Side-chain replacements in a minibinder against a CinA C-terminal domain-containing protein

The target was a bacterial CinA C-terminal domain-containing protein.

Target sequence: MDALHTIARNLTKKRQTVSCAESCTGGMLAAAFTSVAGSSQWFDQSFVTYSNKAKEDRLGVLPETLLEHGAVSRQTVYEMARGAKAVAQADYAVGISGIAGPGGGSESKPVGTVWFGFAFPGGSCEAMRRFDGNRESVRAQAVAFALERLAGLIENGGDAV

Starting binder sequence: SRLARLAARVRRAGLRLALRASRSPSDLESALFLLGVAALYVERGDMRGARTYMRRFAAMVPRMRRRARRRARERAQ

Here is the predicted structure of the unmutated complex.
Amino acid sequence: MDALHTIARNLTKKRQTVSCAESCTGGMLAAAFTSVAGSSQWFDQSFVTYSNKAKEDRLGVLPETLLEHGAVSRQTVYEMARGAKAVAQADYAVGISGIAGPGGGSESKPVGTVWFGFAFPGGSCEAMRRFDGNRESVRAQAVAFALERLAGLIENGGDAV
Amino acid sequence: SRLARLAARVRRAGLRLALRASRSPSDLESALFLLGVAALYVERGDMRGARTYMRRFAAMVPRMRRRARRRARERAQ
């Protein structure tokens, strides 16, 4: 809760914007953004790119990245976040791709594995988490993590130092 | 090859246009990302993909100019 309002306050004050690219969370992060009154000042569009084709077509994710690393990977969310930032012409963007379950996992990428990409002024970073719980819980935890990390990035002005 | 040379020309022309529009590292990074994707589609001979990203790049340029002008006005306050 506080992360979302911190995001809204700081983006409004700085006259900056955010976008996102969602796969496993299916638009839940965008819904969180738009749940805040006045969010049109800092949020205008985002991308639900559930298929690999959509990631390529809408965000410029490279086919070889998807082939070599899969949709749930550091490399893919890096490209998703950069693509969302560029296409939406935003100052910040978040890319989320993961395996919410109950199926779809493997030994190297078990159910609950979610990768996050963050693109911001002057840089980018990626994170991975393995969340416990059912599909609904994994998706909710992913949104919460994305909001917390994004709030911190915006408070620091994108300064990774 | 012909497609590689065309892609190189697209990159050079687009870079010059982006640099004239803004010196913002963030805006330039986004513009060059779109330009780079467009150039890769040219190189592969996928003109539908190339056209899509060229249009996105081109649409960004006036927005970059507006953002640069806004920043200049804010500095003058």

All structures and binding outcomes here were predicted by computer, and none was measured.

The first candidate was F33I, in binder helix 2, where the phenylalanine lay against target R82, G83 and A86. By the model's reckoning, it was a far weaker binder than the template, meaning the best design so far, here the starting sequence. No reliable bound arrangement emerged. Isoleucine probably could not cover the surface that the flat ring had.

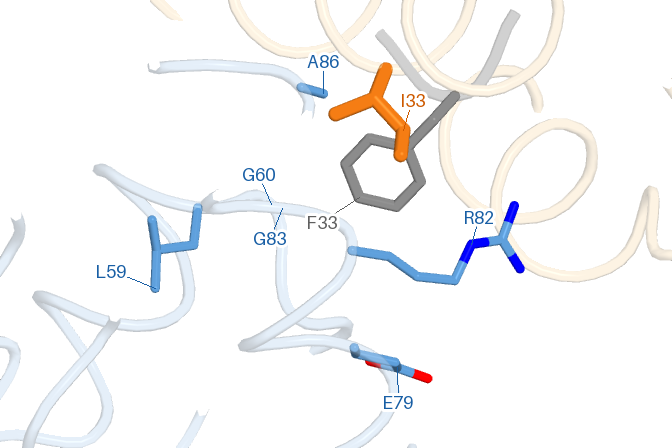
F33I near target R82, G83 and A86, with the old side chain gray, the new one orange and target residues blue. The close-ups each come from a single predicted structure, whose polar contacts are dashed; some don't hold up in repeat predictions, and the text doesn't count them.

S26Y replaced a helix 2 serine that touched target P121 and hydrogen-bonded to target K85 through both backbone and side chain. The template was predicted to remain the better binder. Tyrosine kept the P121 contact but lost both bonds, which likely explained the decline.

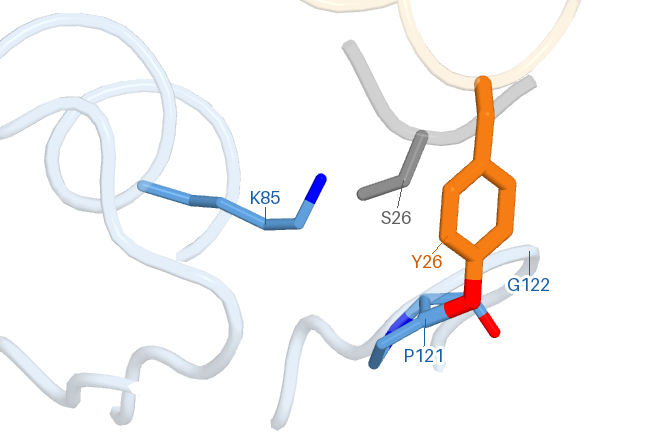
S26Y beside target K85, P121 and G122.

R70Q changed a helix 3 arginine with no lasting target contact. Against the template, it roughly tied on predicted affinity and was not kept. Glutamine only grazed target R15, and a new salt bridge between binder E29 and target R82 brought no evident benefit.

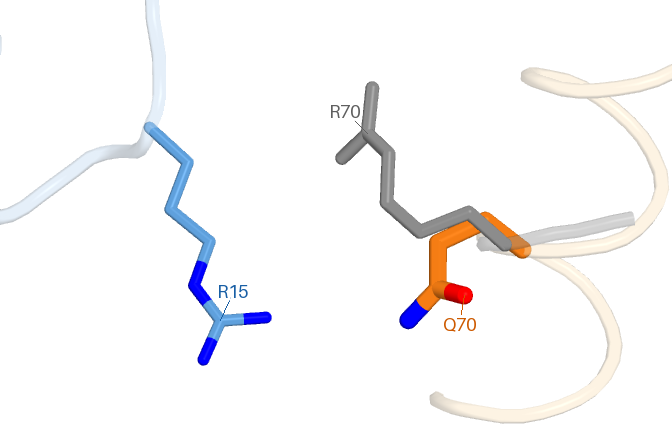
R70Q beside target R15.

E29S shortened a helix 2 glutamate that only brushed target K85. In the model, it seemed to bind more strongly than the template, and it was carried forward. Serine hydrogen-bonded to target R82, suggesting that a small polar group fitted well here. Elsewhere, binder Y53 gained contact with target L59, while binder F33 lost target A86 and binder R56 lost its bond to the backbone of target R58.

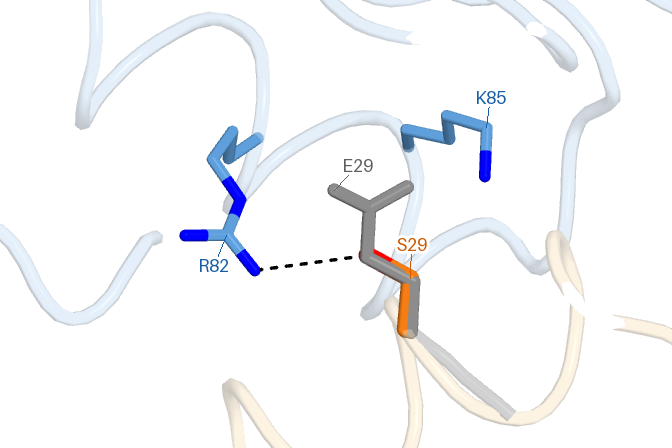
E29S with target R82 and K85.

S30M replaced a helix 2 serine that hydrogen-bonded to target K85 and rested against target A86. The model rated it a far weaker binder than the template and could not place it with confidence. Methionine probably needed too much room and offered the lysine no good polar partner.

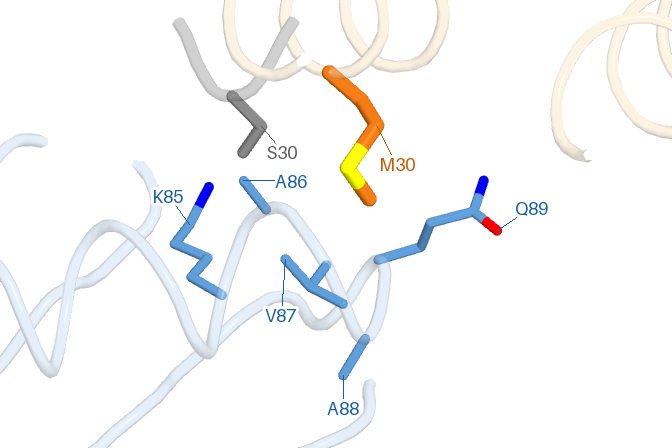
S30M near target K85, A86 and Q89.

Y41F removed the hydroxyl from a helix 2 tyrosine in marginal contact with target E56 and P63. The template was expected to stay the better binder by a wide margin. The candidate had no dependable docked position, and those faint contacts did not explain so large a loss.

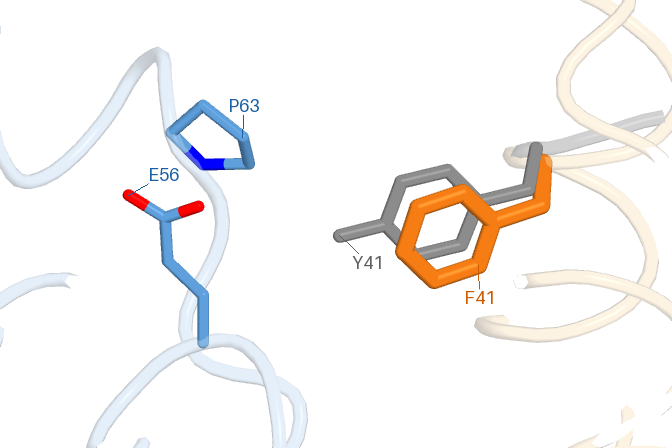
Y41F with target E56 and P63.

F33Q put an amide in place of the binder ring, which now lay against target R82 and G83. Against the template, it lost heavily on predicted affinity, with no convincing complex. Since a polar and an aliphatic side chain had both fared badly, the position appeared to need an aromatic ring.

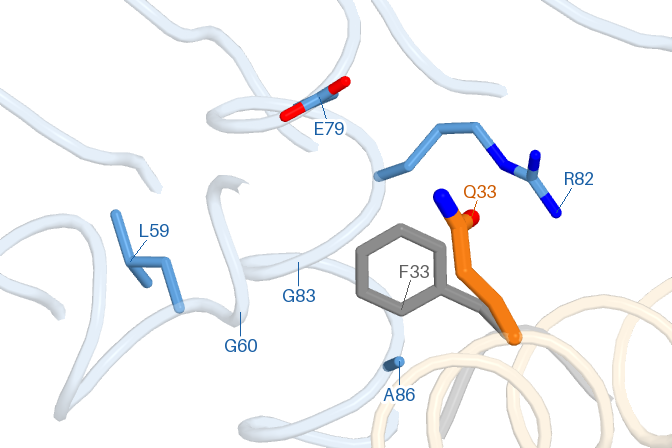
F33Q laid onto the earlier design's pose, near target R82, G83 and A86.

L34H changed a helix 2 leucine that sat against target A86. It appeared in the prediction to bind far less strongly than the template, and its placement was uncertain. A polar imidazole was probably a poor partner for the alanine's methyl group.

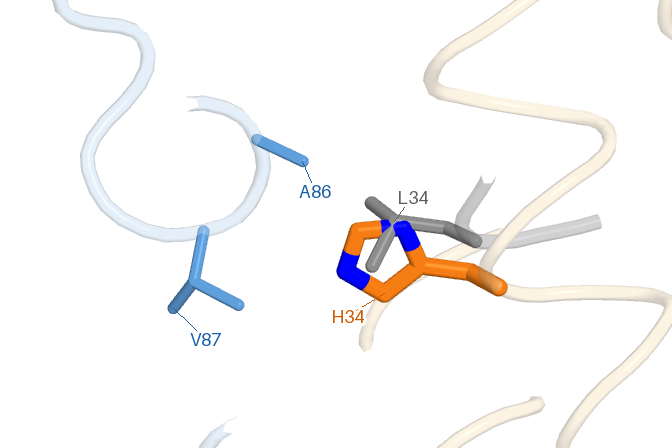
L34H beside target A86 and V87.

A59T enlarged a helix 3 alanine that made no regular contact with the target. As modelled, it was about as good a binder as the template, which stayed unchanged. Binder R56 regained its bond to the backbone of target R58, but threonine itself found no steady partner, consistent with a side chain outside the interface.

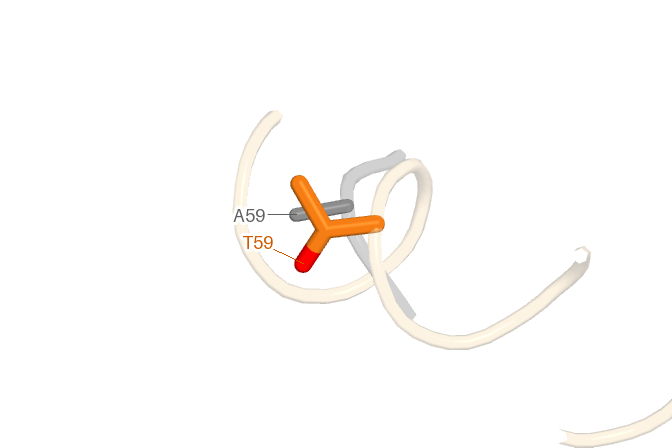
A59T, with no target residue close enough to be drawn.

Y53W replaced a helix 3 tyrosine that hydrogen-bonded to the target backbone at E56, D57 and G60 and touched target L59 and G60. With this replacement, the template was predicted to be far outperformed, and the candidate took its place. Tryptophan lay against target R58, L59, G60 and V87, and this broader packing apparently outweighed the lost hydrogen bonds. Binder F33 also recovered target A86, while binder R44 lost its salt bridge to target E64.

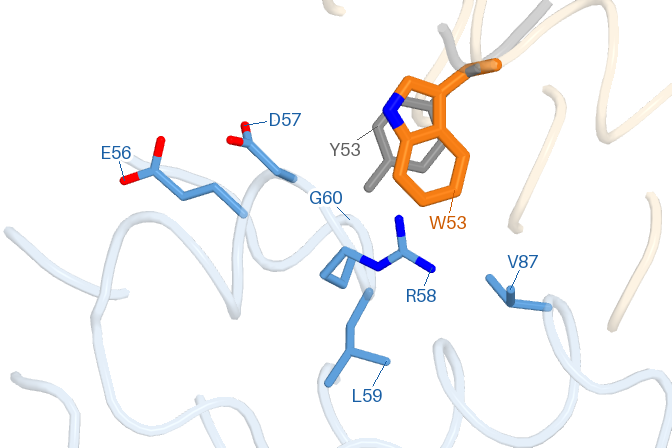
Y53W among target R58, L59, G60 and V87.

R63F changed a helix 3 arginine that leaned on target Q89. Against the template, it won on computed affinity and joined E29S/Y53W. Phenylalanine kept the Q89 contact, perhaps giving the amide a flatter, less mobile surface. The model also gained hydrogen bonds from binder S29 to target R82 and from the backbone of binder A59 to target Q89, and binder R44 again bridged to target E64, so some benefit may have been indirect.

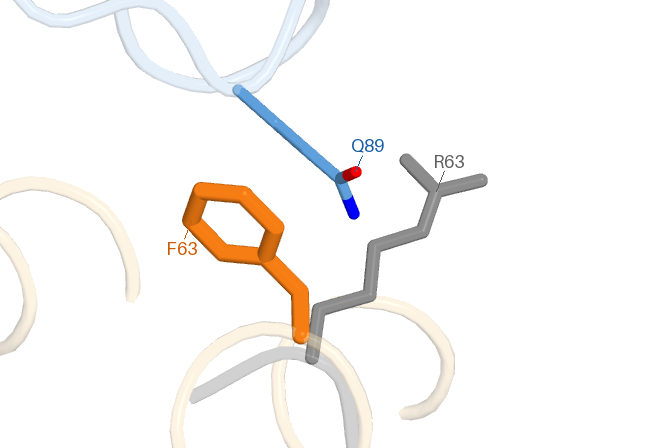
R63F beside target Q89.

F33W enlarged the binder ring, which by then touched target L59, G60, R82, G83 and A86. It seemed in the model to bind about as strongly as the template and was not adopted. Tryptophan hydrogen-bonded to the L59 backbone, kept the other contacts and reached target E79. Aromatic coverage was probably what mattered, with little to gain from the additions.

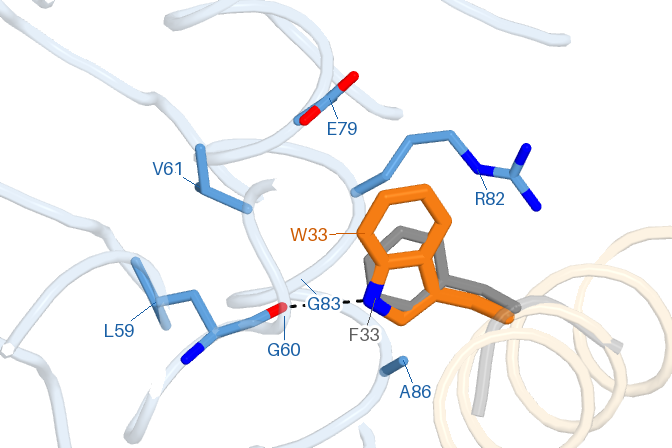
F33W among target L59, G60, E79, R82, G83 and A86.

M60E put a charge on helix 3 where methionine lay against target Q89. The calculation made it a far weaker binder than the template. Glutamate hydrogen-bonded to Q89 and binder R70 no longer sat near the like-charged target R15, but binder S26 lost both bonds to target K85. Those losses, and the cost of stripping water from a carboxylate, may have dominated.

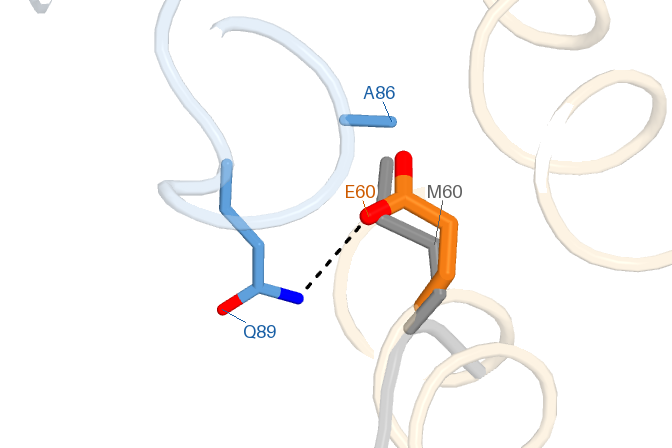
M60E with target A86 and Q89.

S30V placed a branched, nonpolar group where the binder serine bonded to target K85 and touched target A86. The template was expected to remain much the better binder. Valine kept only A86, so, as with methionine, the missing polar partner for K85 was a likely cause. Binder S26 lost its backbone bond to K85, binder S29 its bond to target R82 and binder M60 its contact with target Q89. A new bond from S26 to the backbone of target P121 and a contact between binder R56 and target V87 did not compensate.

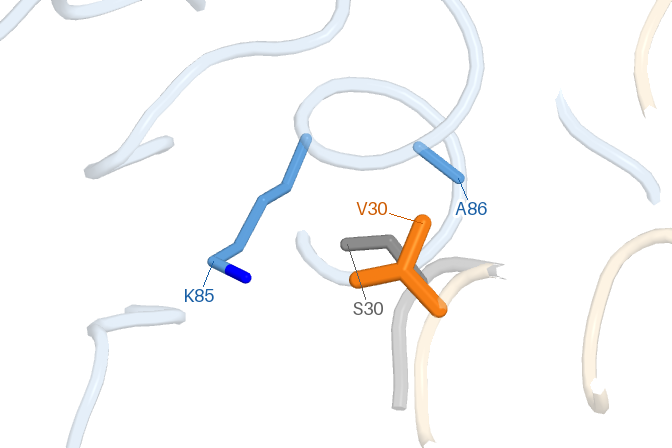
S30V beside target K85 and A86.

S30D swapped the same serine, next to target K85 and A86, for a short acid. Against the template, it about tied on modelled affinity and was not kept. Aspartate touched both residues and formed a salt bridge with K85, although binder S26 lost its backbone bond to that lysine and binder F33 lost A86. This supported the idea that the position needed a compact polar partner for K85.

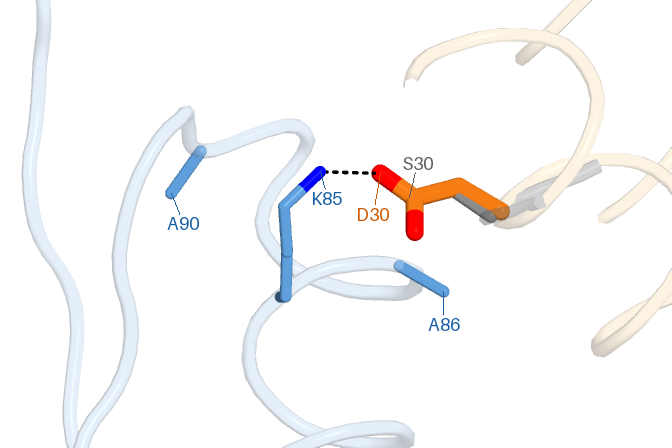
S30D with target K85, A86 and A90.

F33Y added a hydroxyl to the binder ring spanning target L59, G60, R82, G83 and A86. Its predicted binding seemed about as strong as that of the template, which was retained. Tyrosine hydrogen-bonded to the backbone of L59 and G60 and still covered the rest, again pointing to the ring as the essential feature.

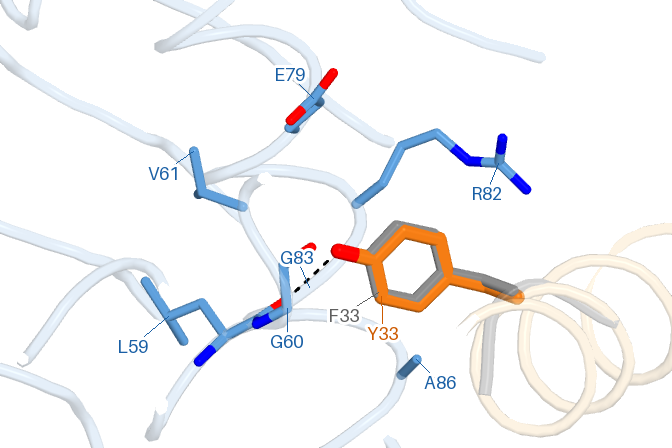
F33Y among target L59, G60, R82, G83 and A86.

R44Q neutralized a helix 2 arginine that formed a salt bridge with target E64. By the model's estimate, it was a weaker binder than the template. Glutamine held no lasting target contact, probably because it lacked both the charge and the reach.

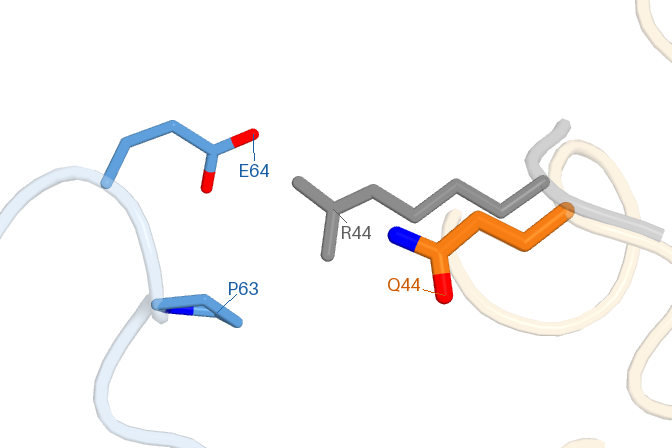
R44Q near target P63 and E64.

The best design overall was E29S/Y53W/R63F, with a confidently modelled interface and far better predicted binding than the start.

Final binder sequence: SRLARLAARVRRAGLRLALRASRSPSDLSSALFLLGVAALYVERGDMRGARTWMRRFAAMVPFMRRRARRRARERAQ

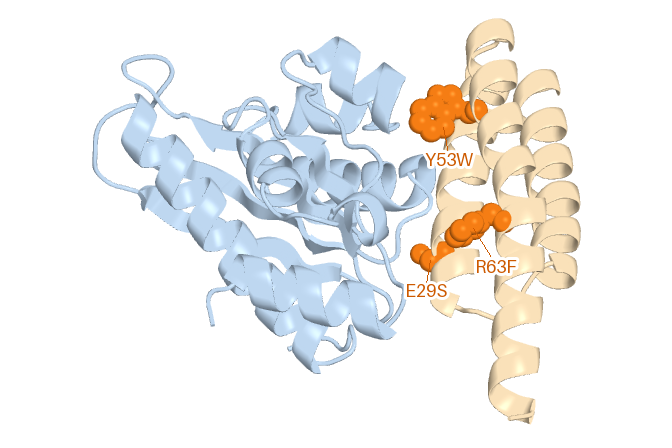
The final complex, with the target pale blue, the binder pale orange and the side chains that differ from the start as orange spheres.

The predictions favored a binder that covered target L59, G60, G83, A86 and V87 with nonpolar surface. That meant an aromatic ring at binder position 33, where phenylalanine, tyrosine and tryptophan were comparable, leucine at 34 and tryptophan at 53. Against target Q89, they preferred methionine to glutamate at binder position 60 and phenylalanine to arginine at 63.

Around this core, they favored polar partners for the target's charged side chains: serine at binder position 26 and serine or aspartate at 30 for K85, serine at 29 for R82, and arginine at 44 for E64. The replacements tried at binder positions 59 and 70 made little difference. The predictions argued against a nonaromatic residue at 33, a nonpolar one at 30, tyrosine at 26, histidine at 34, an acid at 60, and losing either the charge at 44 or the hydroxyl of binder Y41.